The target was a DUF5615 domain-containing protein from Betaproteobacteria.

Target sequence: MRLLVDNQLPAALARWLSSKQLCAAHVTDVGLADASDSEIWRHAREESLVIVTKDDDFRILANHQRSIPPQVVWVRLGNCRKQALFTAFDSVLPQLIEALEAGESIVEIR

Starting minibinder sequence: HLSLAERFMRSLRDGTNTDANGPRIVIIDKSADPPLRIYPWLDGDRVYRVILQKDASGEWVVINLVRIKPSEQ

Folding the sequences together gives this model.
Amino acid sequence: MRLLVDNQLPAALARWLSSKQLCAAHVTDVGLADASDSEIWRHAREESLVIVTKDDDFRILANHQRSIPPQVVWVRLGNCRKQALFTAFDSVLPQLIEALEAGESIVEIR
Amino acid sequence: HLSLAERFMRSLRDGTNTDANGPRIVIIDKSADPPLRIYPWLDGDRVYRVILQKDASGEWVVINLVRIKPSEQ
């Protein structure tokens, strides 16, 4: 699986995910920093990516389009510091990987 | 005679728990240790929220099953 972290989450999350042996990039790494949600969605579909986002807009797109790829990881952790974000992801990472590998269209983390 | 929990777990294993009117969704809730796994589930005309947690052996166990009103789908 290949993860694409959107602009509302820090690039450091993509680096942290990579440190856990996952293939992850941030939208700024791939020239999509100014892209619309529709452009990011299209790119993720074409490249078979998992979108990691805080925004409800990608969950809404997934509901409407009803297709995989892409898959969506919807982060509902609120406003938190980078370290708290990493701690939260660390606590759920085995379950997150399991859910993505099982083909879940949307994985919400809260 | 299968309980509601047993029917859900069979539907999950068989891949038939997907809602024909929506994408497959799972909620991972970090408020518990290990984190909870929560599925919306339509069984006939009844809507449920199924709550699972891994037990000590690593098996998913239904620990709660809550019926919700159709207007909350």
């Amino acid at each position: 699986m290949r993860l694409l972290v959107d602009n509302q989450l820090p690039a450091a999350l993509a680096r942290w995910l990579s440190s856990k042996q996952l293939c992850a990039a941030h939208v700024t790494d791939v020239g999509l920093a100014d892209a619309s949600d529709s452009e990011i969605w299209r790119h993720a579909r074409e490249e078979s990516l998992v979108i990691v986002t805080k925004d409800d807009d990608f969950r809404i797109l997934a509901n409407h389009q009803r297709s995989i790829p892409p898959q969506v990881v919807w982060v509902r952790l609120g406003n938190c510091r980078k370290q708290a974000l990493f701690t939260a992801f660390d606590s759920v990472l085995p379950q997150l990987i399991e859910a993505l590998e099982a083909g879940e269209s949307i994985v919400e983390i809260r | 005679h299968l309980s509601l929990a047993e029917r859900f777990m069979r539907s999950l294993r068989d891949g038939t728990n997907t809602d024909a009117n929506g994408p497959r969704i799972v909620i991972i809730d970090k408020s518990a240790d290990p984190p909870l796994r929560i599925y919306p589930w339509l069984d006939g005309d009844r809507v449920y929220r199924v709550i699972l947690q891994k037990d000590a052996s690593g098996e998913w166990v239904v620990i709660n099953l809550v019926r919700i009103k159709p207007s909350e789908q």

All structures and binding outcomes here were predicted from modeled complexes of binder and target, not measured.

Round 1 put glutamate in place of Arg37, on the binder's second strand. The predicted strength of binding shrank sharply. Arg37 had formed a salt bridge with target Glu98 and a hydrogen bond to the backbone of target Gln95. The variant could not be placed reliably, but repulsion between the new carboxylate and Glu98 was a plausible cause. The starting design remained the parent.

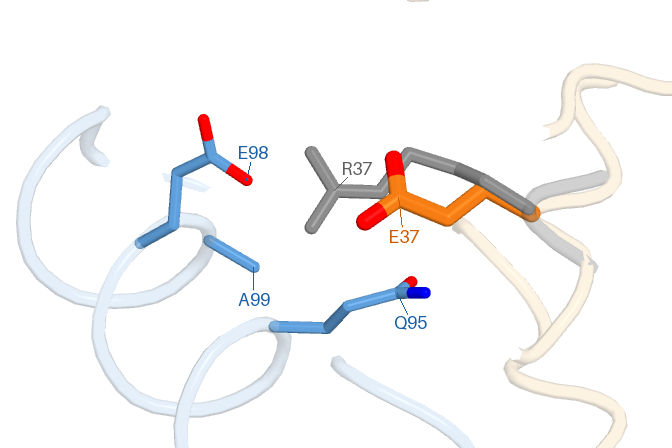
Glutamate (orange) in place of binder Arg37 (gray), overlaid on the parent's pose, with target Gln95, Glu98 and Ala99 in blue. In every panel, a dashed line is a polar contact in that particular model; the text counts only contacts that most of the models share.

Round 2 tried alanine in place of Leu36, on the same strand. Modeled affinity fell far below the parent's, and the mutation was dropped. Leu36 had only grazed target Gln95, and the variant had no dependable pose. So slight a contact did not explain the loss, although the leucine may have supported the binder's own fold.

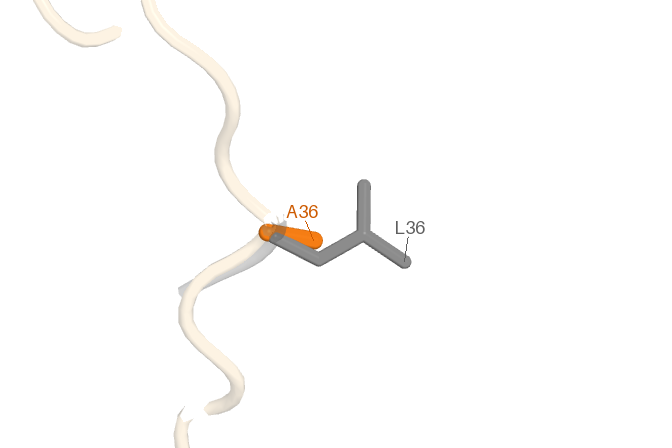
Alanine in place of binder Leu36, overlaid on the parent's pose.

Round 3 put tyrosine in place of Ile28, on the binder's first strand. With this mutation, recognition of the target was expected to deteriorate severely. Ile28 had nestled against target Val92, Gln95, Leu96 and Val107 while its backbone paired with target Glu108 and Arg110. No convincing complex emerged with tyrosine, whose ring was probably too large for this mostly hydrophobic site between helix and strand. Isoleucine stayed.

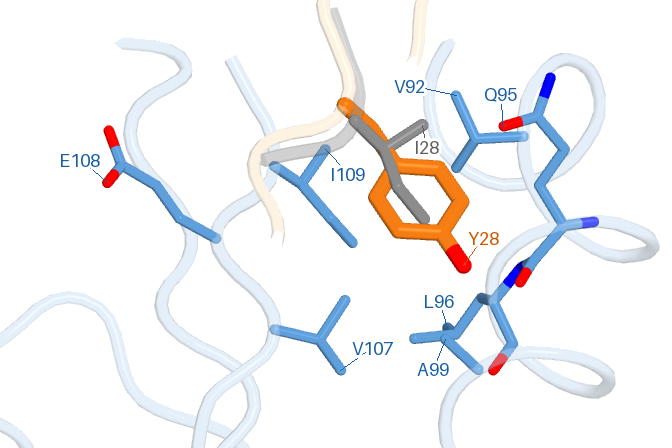
Tyrosine in place of binder Ile28, overlaid on the parent's pose, with target Val92, Gln95, Leu96 and Val107.

Round 4 tested histidine in place of Val26, also on the first strand. According to the model, this likely diminished binding a great deal, and valine was kept. Val26 had rested against target Glu104 and Val107, with backbone hydrogen bonds to target Ile106 and Glu108. The variant's placement was uncertain; a bulkier, polar ring may have fitted poorly where the two strands met.

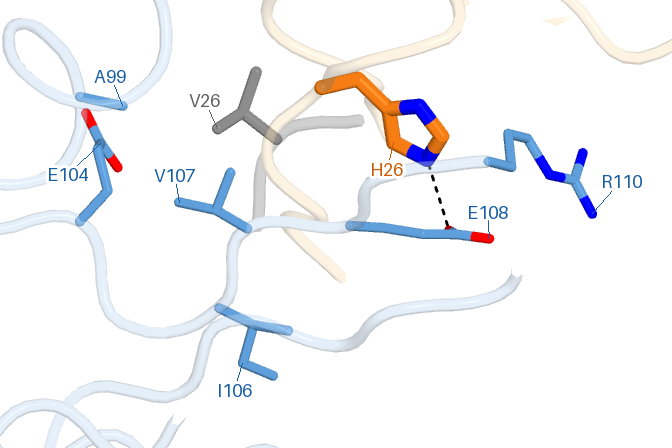
Histidine in place of binder Val26, with target Glu104, Ile106, Val107 and Glu108.

Round 5 put histidine in place of Ile25, the adjacent binder residue. In the model, this appeared to leave the design better at binding the target. Isoleucine had simply lain against target Ile106. Histidine preserved that contact and added a hydrogen bond to target Glu108, suggesting that this spot suited a side chain able both to pack and to donate to a carboxylate. The variant became the parent.

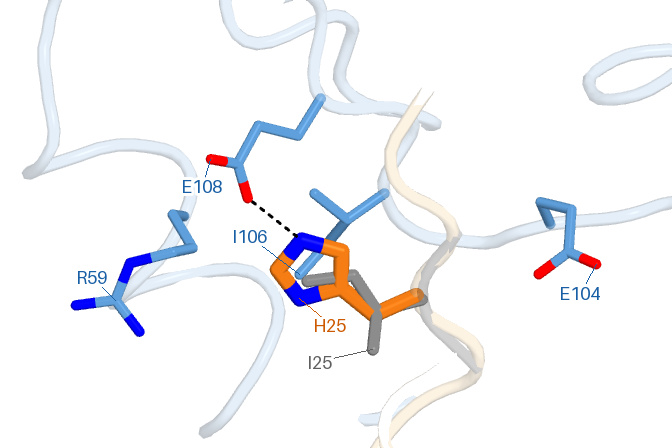
Histidine in place of binder Ile25, with target Arg59, Glu104, Ile106 and Glu108.

Round 6 tried arginine in place of Ile27, on the binder's first strand. The computed strength of binding grew substantially. Like isoleucine, arginine lay against target Glu108 and Arg110, but it also brought its positive charge near target Arg76 and Arg110. Elsewhere, binder Asn21 gained contact with target Asn63, and binder Pro23 with target Ile106. Attraction to Glu108 may have offset the repulsion, though the contacts did not account for so large a gain. Arg27 joined His25 in the parent.

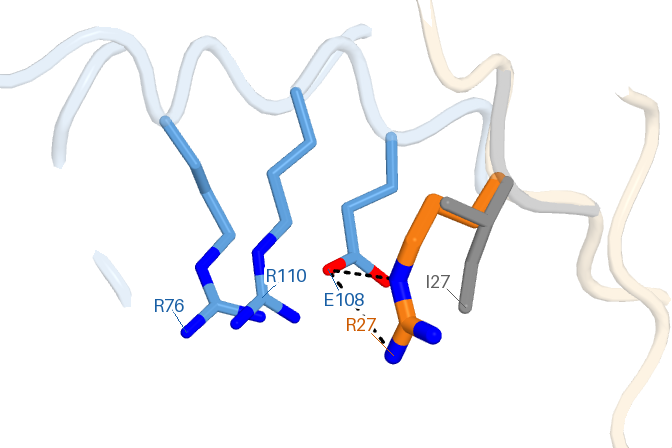
Arginine in place of binder Ile27, with target Arg76, Glu108 and Arg110.

Round 7 gave the binder tyrosine in place of His25, isoleucine in place of Arg27, glutamate in place of Lys30 and leucine in place of Arg37. Predicted affinity fell steeply relative to the parent, and none was kept. Tyr25 still hydrogen bonded to target Glu108 and also reached target Arg59, while Ile27 packed much as arginine had. Glu30 lost the lysine's packing against target Arg110, and Leu37 traded the salt bridge with target Glu98 for contact with target Gln95. No single mutation could be blamed from this round alone.

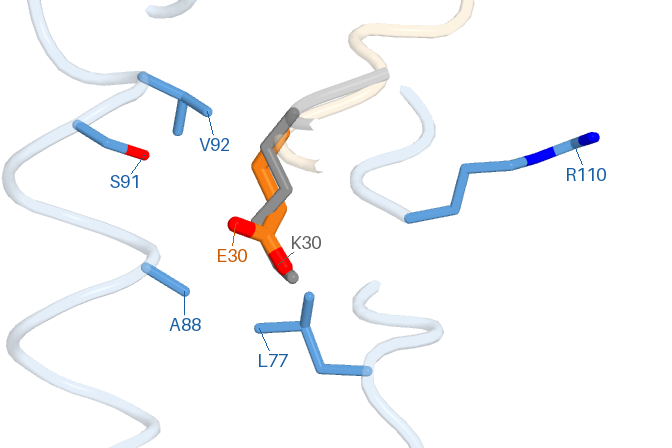
Glutamate in place of binder Lys30, with target Leu77, Ala88 and Arg110.

Round 8 put asparagine in place of Trp60, on the binder's fourth strand. Recognition of the target was predicted to deteriorate markedly, so the parent stood. Tryptophan had leaned on target Gln95, whereas the short amide scarcely reached Gln95 or target Glu98. Binder Pro35 and Arg37 gained contact with Gln95, but in this setting that apparently did not make up for the missing ring.

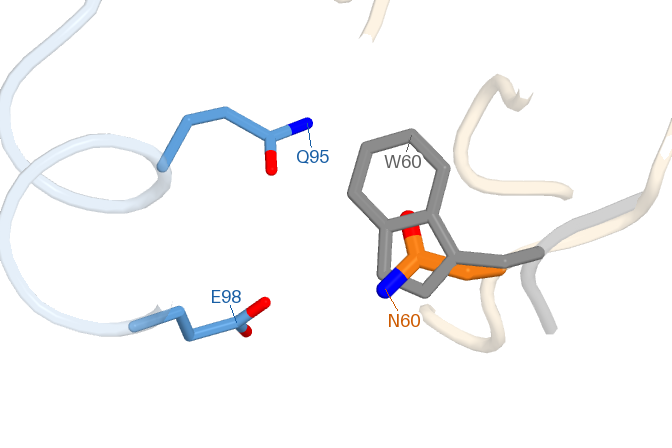
Asparagine in place of binder Trp60, with target Gln95 and Glu98.

Round 9 tested leucine in place of Lys30, in the loop after the binder's first strand. The model indicated that this likely weakened binding greatly. Lysine had stretched along target Leu77, Ala88 and Arg110. Leucine kept the Ala88 and Arg110 contacts, including the backbone hydrogen bond to Arg110, but exchanged Leu77 for target Val92. Lysine's reach may have mattered more than added hydrophobicity, and it was retained.

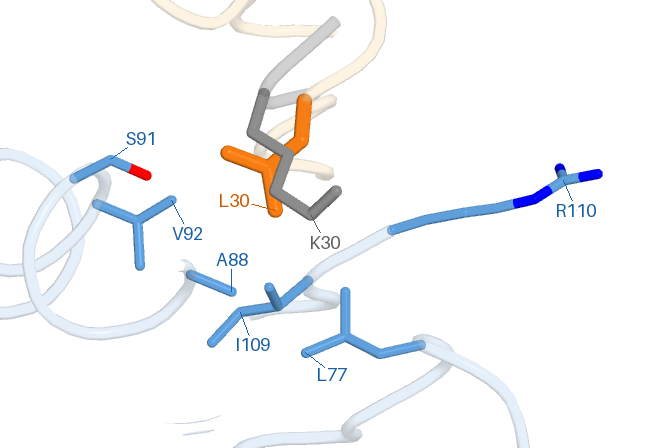
Leucine in place of binder Lys30, with target Leu77, Ala88, Val92 and Arg110.

Round 10 combined leucine in place of Ile28, glutamate in place of Asp29, phenylalanine in place of Leu36 and glycine in place of Tyr39. As modeled, the binder appeared far worse at engaging the target, and the set was discarded. Only Ile28 had been deep in the interface; the others had just brushed target Arg110, Gln95 and Glu104, respectively. Altered branching at position 28 or a strand loosened by glycine could have contributed, but with no trustworthy pose the cause stayed open.

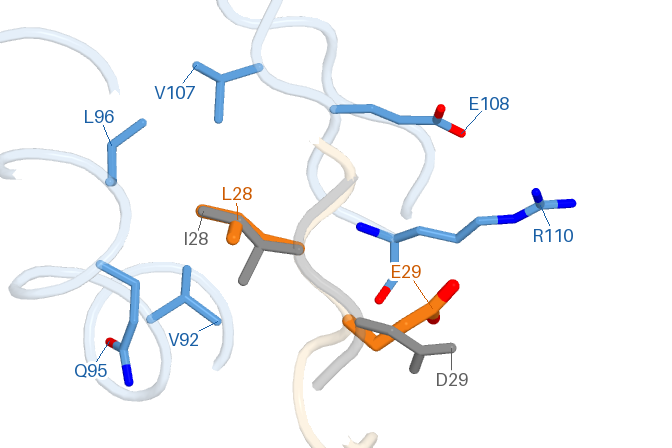
Leucine in place of binder Ile28 and glutamate in place of Asp29, with target Val92, Gln95, Leu96, Val107 and Arg110.

Round 11 gave the binder tryptophan in place of Arg24, arginine in place of His25, lysine in place of Pro35 and leucine in place of Arg37. The modeled strength of binding shrank drastically. In the parent, Arg24 and Arg37 had formed salt bridges with target Glu104 and Glu98, His25 had bonded to target Glu108, and Pro35 had sat against target Val92. The variant found no well-defined placement, so its contacts could not be compared. The parent was unchanged.

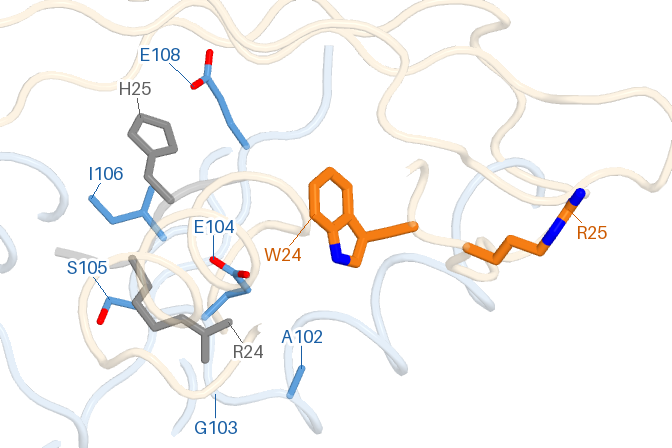
Tryptophan in place of binder Arg24 and arginine in place of His25, overlaid on the parent's pose, with target Glu104, Ile106 and Glu108.

Round 12 put lysine in place of binder His25. Computed affinity dropped far below the parent's. Lysine still touched target Ile106, but hydrogen bonded to target Asn63 instead of Glu108, and binder Asn21 and Pro23 lost packing nearby. Together with round 5, this suggested that histidine's value lay in a donor well positioned for Glu108, which a flexible positive charge did not replace. Histidine stayed.

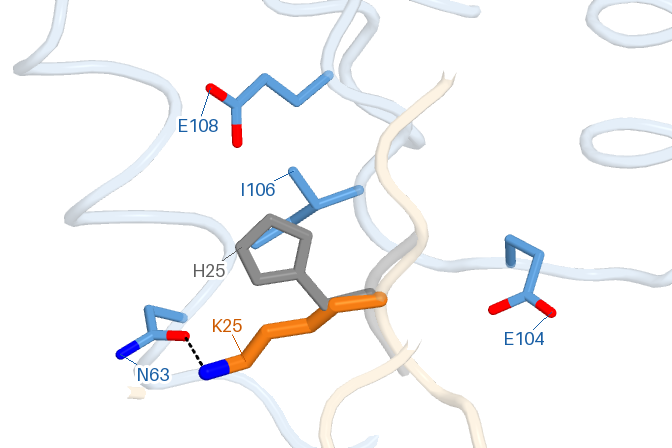
Lysine in place of binder His25, with target Asn63, Glu104, Ile106 and Glu108.

Round 13 tried leucine in place of binder Arg37 on its own. Recognition of the target was expected to suffer badly, and the mutation was set aside. Leucine settled against target Gln95, but the salt bridge to target Glu98 disappeared, as did the hydrogen bond from binder Pro35's backbone to Gln95. Leaving Glu98 without a replacement partner was a likely cost.

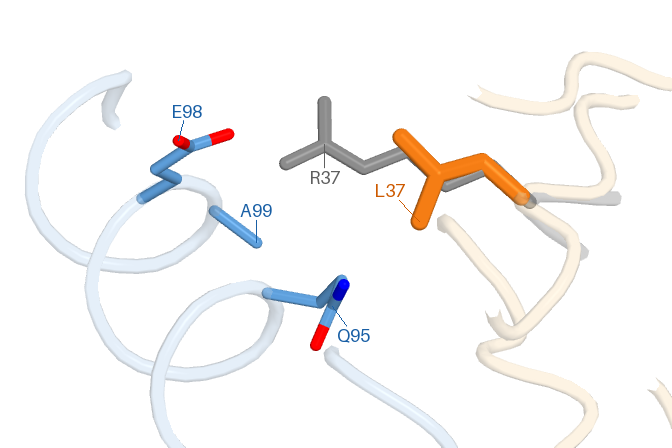
Leucine in place of binder Arg37, with target Gln95, Glu98 and Ala99.

Round 14 put histidine in place of Pro35, in the loop before the binder's second strand. By the model's account, this likely diminished binding severely. Proline had contacted target Val92 and bonded through its backbone to target Gln95; histidine made no lasting contact. Binder Pro34 now touched Gln95, while binder Ile28 lost contact with target Leu96. The rigid proline may have held the loop in shape against the helix, and it was kept.

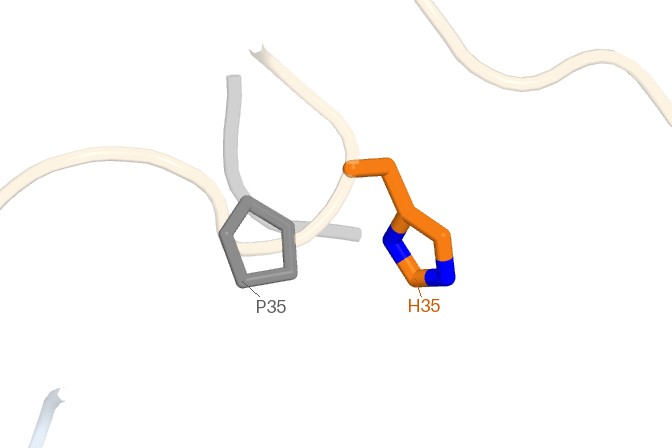
Histidine in place of binder Pro35, with the parent overlaid on the variant's pose.

Round 15 combined isoleucine in place of Arg27, alanine in place of Lys30, leucine in place of Arg37 and tyrosine in place of Trp60. In the model, these appeared to leave the binder worse at binding, and none was carried forward. Ile27 still lay against target Glu108 and Arg110, but Ala30 retained only the backbone bond to Arg110. Leu37 touched target Gln95 and gave up the salt bridge to target Glu98, which Tyr60 now reached with a hydrogen bond. That bond may have made the loss milder than with Leu37 alone, though it was not tested separately.

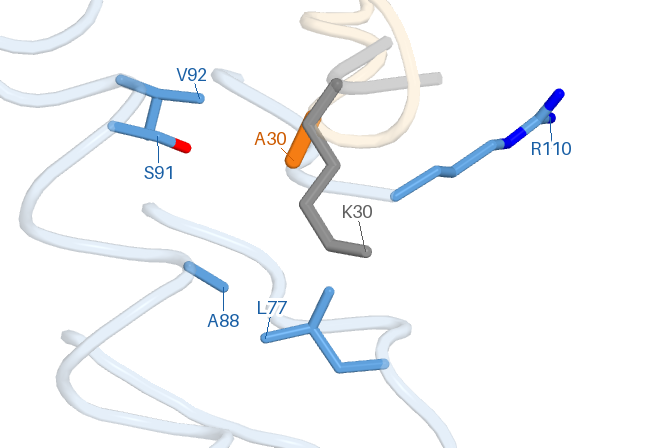
Alanine in place of binder Lys30, with target Leu77, Ala88 and Arg110.

Round 16 tested threonine in place of Arg24, just before the binder's first strand. The predicted strength of binding shrank by a wide margin, and arginine stayed. Threonine maintained the backbone pairing with target Ser105 and Ile106 and hydrogen bonded to target Glu104 and the Ser105 backbone. It lost arginine's salt bridge with Glu104 and its bond to the backbone of target Ala102. Binder Asn21, Pro23 and His25 also shed contacts, so the short, branched residue may have unsettled the whole segment.

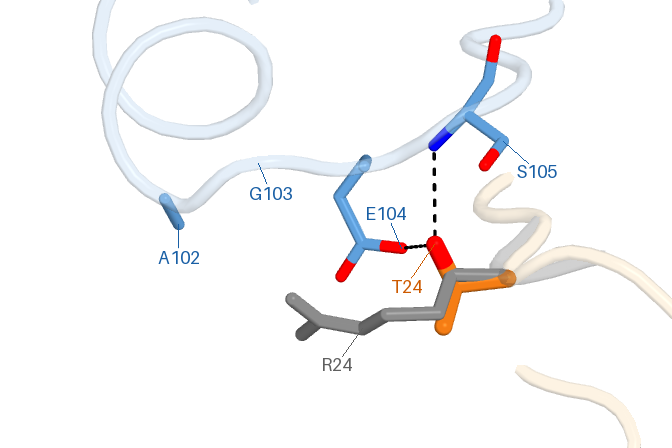
Threonine in place of binder Arg24, with target Ala102, Gly103, Glu104 and Ser105.

Round 17 gave the binder threonine in place of Pro23, isoleucine in place of Arg27, valine in place of Arg37 and asparagine in place of Trp60. Predicted affinity rose relative to the parent, and all four were carried forward. In the loop, Thr23 hydrogen bonded to target Asn63, which proline had only leaned on, and kept contact with target Ile106. Ile27 lay against target Glu108 and Arg110. Val37 touched target Gln95 and lacked the salt bridge to target Glu98, but binder Lys54 took that over and Asn60 added a hydrogen bond to Glu98. Binder Asn17 also bonded to target Glu104, while binder Lys30 lost its packing against Arg110 and Pro35 its bond to Gln95. The new partners for Glu98 might explain why Arg37 and Trp60 could now be replaced, but no mutation could be credited individually.

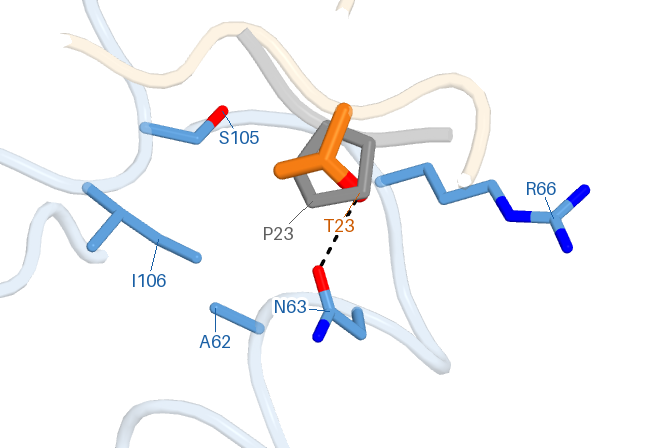
Threonine in place of binder Pro23, with target Asn63, Arg66, Ser105 and Ile106.

Round 18 put histidine in place of binder Arg24. Recognition of the target was expected to continue about unaltered, and the parent was retained. Histidine preserved the packing against target Glu104 and the backbone pairing with target Ser105 and Ile106, but lost the salt bridge and the bonds to the backbone of target Ala102 and Gly103. Binder Asn17 and Asn60 lost their hydrogen bonds, while Lys30 regained packing against target Arg110. In this parent, at least, the Glu104 salt bridge seemed dispensable.

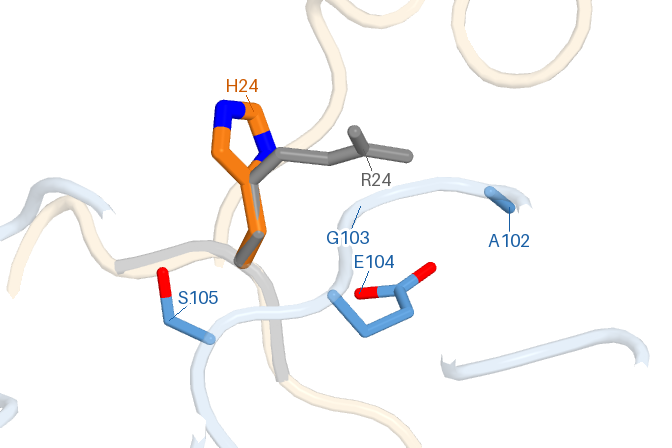
Histidine in place of binder Arg24, with target Ala102, Gly103, Glu104 and Ser105.

The best design overall came from round 17. It had a confidently modeled interface and was predicted to bind far better than the start, from which it differed by Thr23, His25, Val37 and Asn60.

Best sequence: HLSLAERFMRSLRDGTNTDANGTRHVIIDKSADPPLVIYPWLDGDRVYRVILQKDASGENVVINLVRIKPSEQ

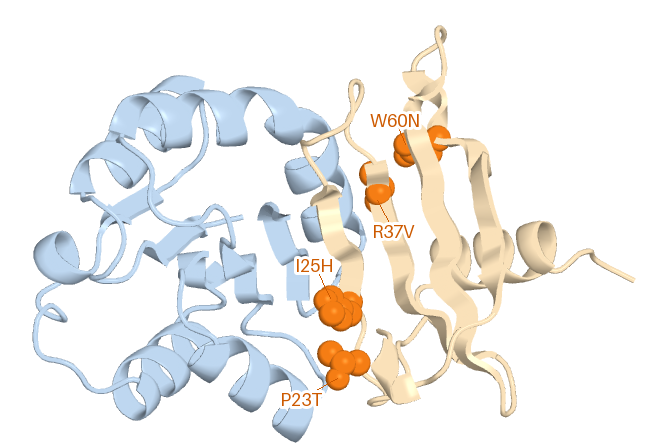
The whole final complex, with the target pale blue, the binder pale orange and the side chains that differ from the start as orange spheres.

Taken together, the predictions favored a binder whose backbone, from position 24 to 30, paired along target Ser105 to Arg110. On that stretch they favored compact, branched hydrophobic side chains at binder Val26 and Ile28, a histidine at 25 that could pack against target Ile106 and bond to target Glu108, and a long lysine at 30 reaching target Leu77 and Ala88. Binder position 24 accommodated arginine or histidine against target Glu104. Arginine was strongly preferred at 27 as a single mutation, although the best design carried isoleucine.

Along the target helix, the predictions favored keeping binder Pro35 and Leu36, covering target Gln95, and giving target Glu98 a partner, either binder Arg37 or Lys54 with Asn60. That second arrangement, like the bond from binder Thr23 to target Asn63, was supported only as part of a combination. The predictions argued against rings at binder positions 26 and 28, threonine at 24, lysine at 25, leucine at 30, and replacing Arg37 or Trp60 without compensating polar contacts nearby.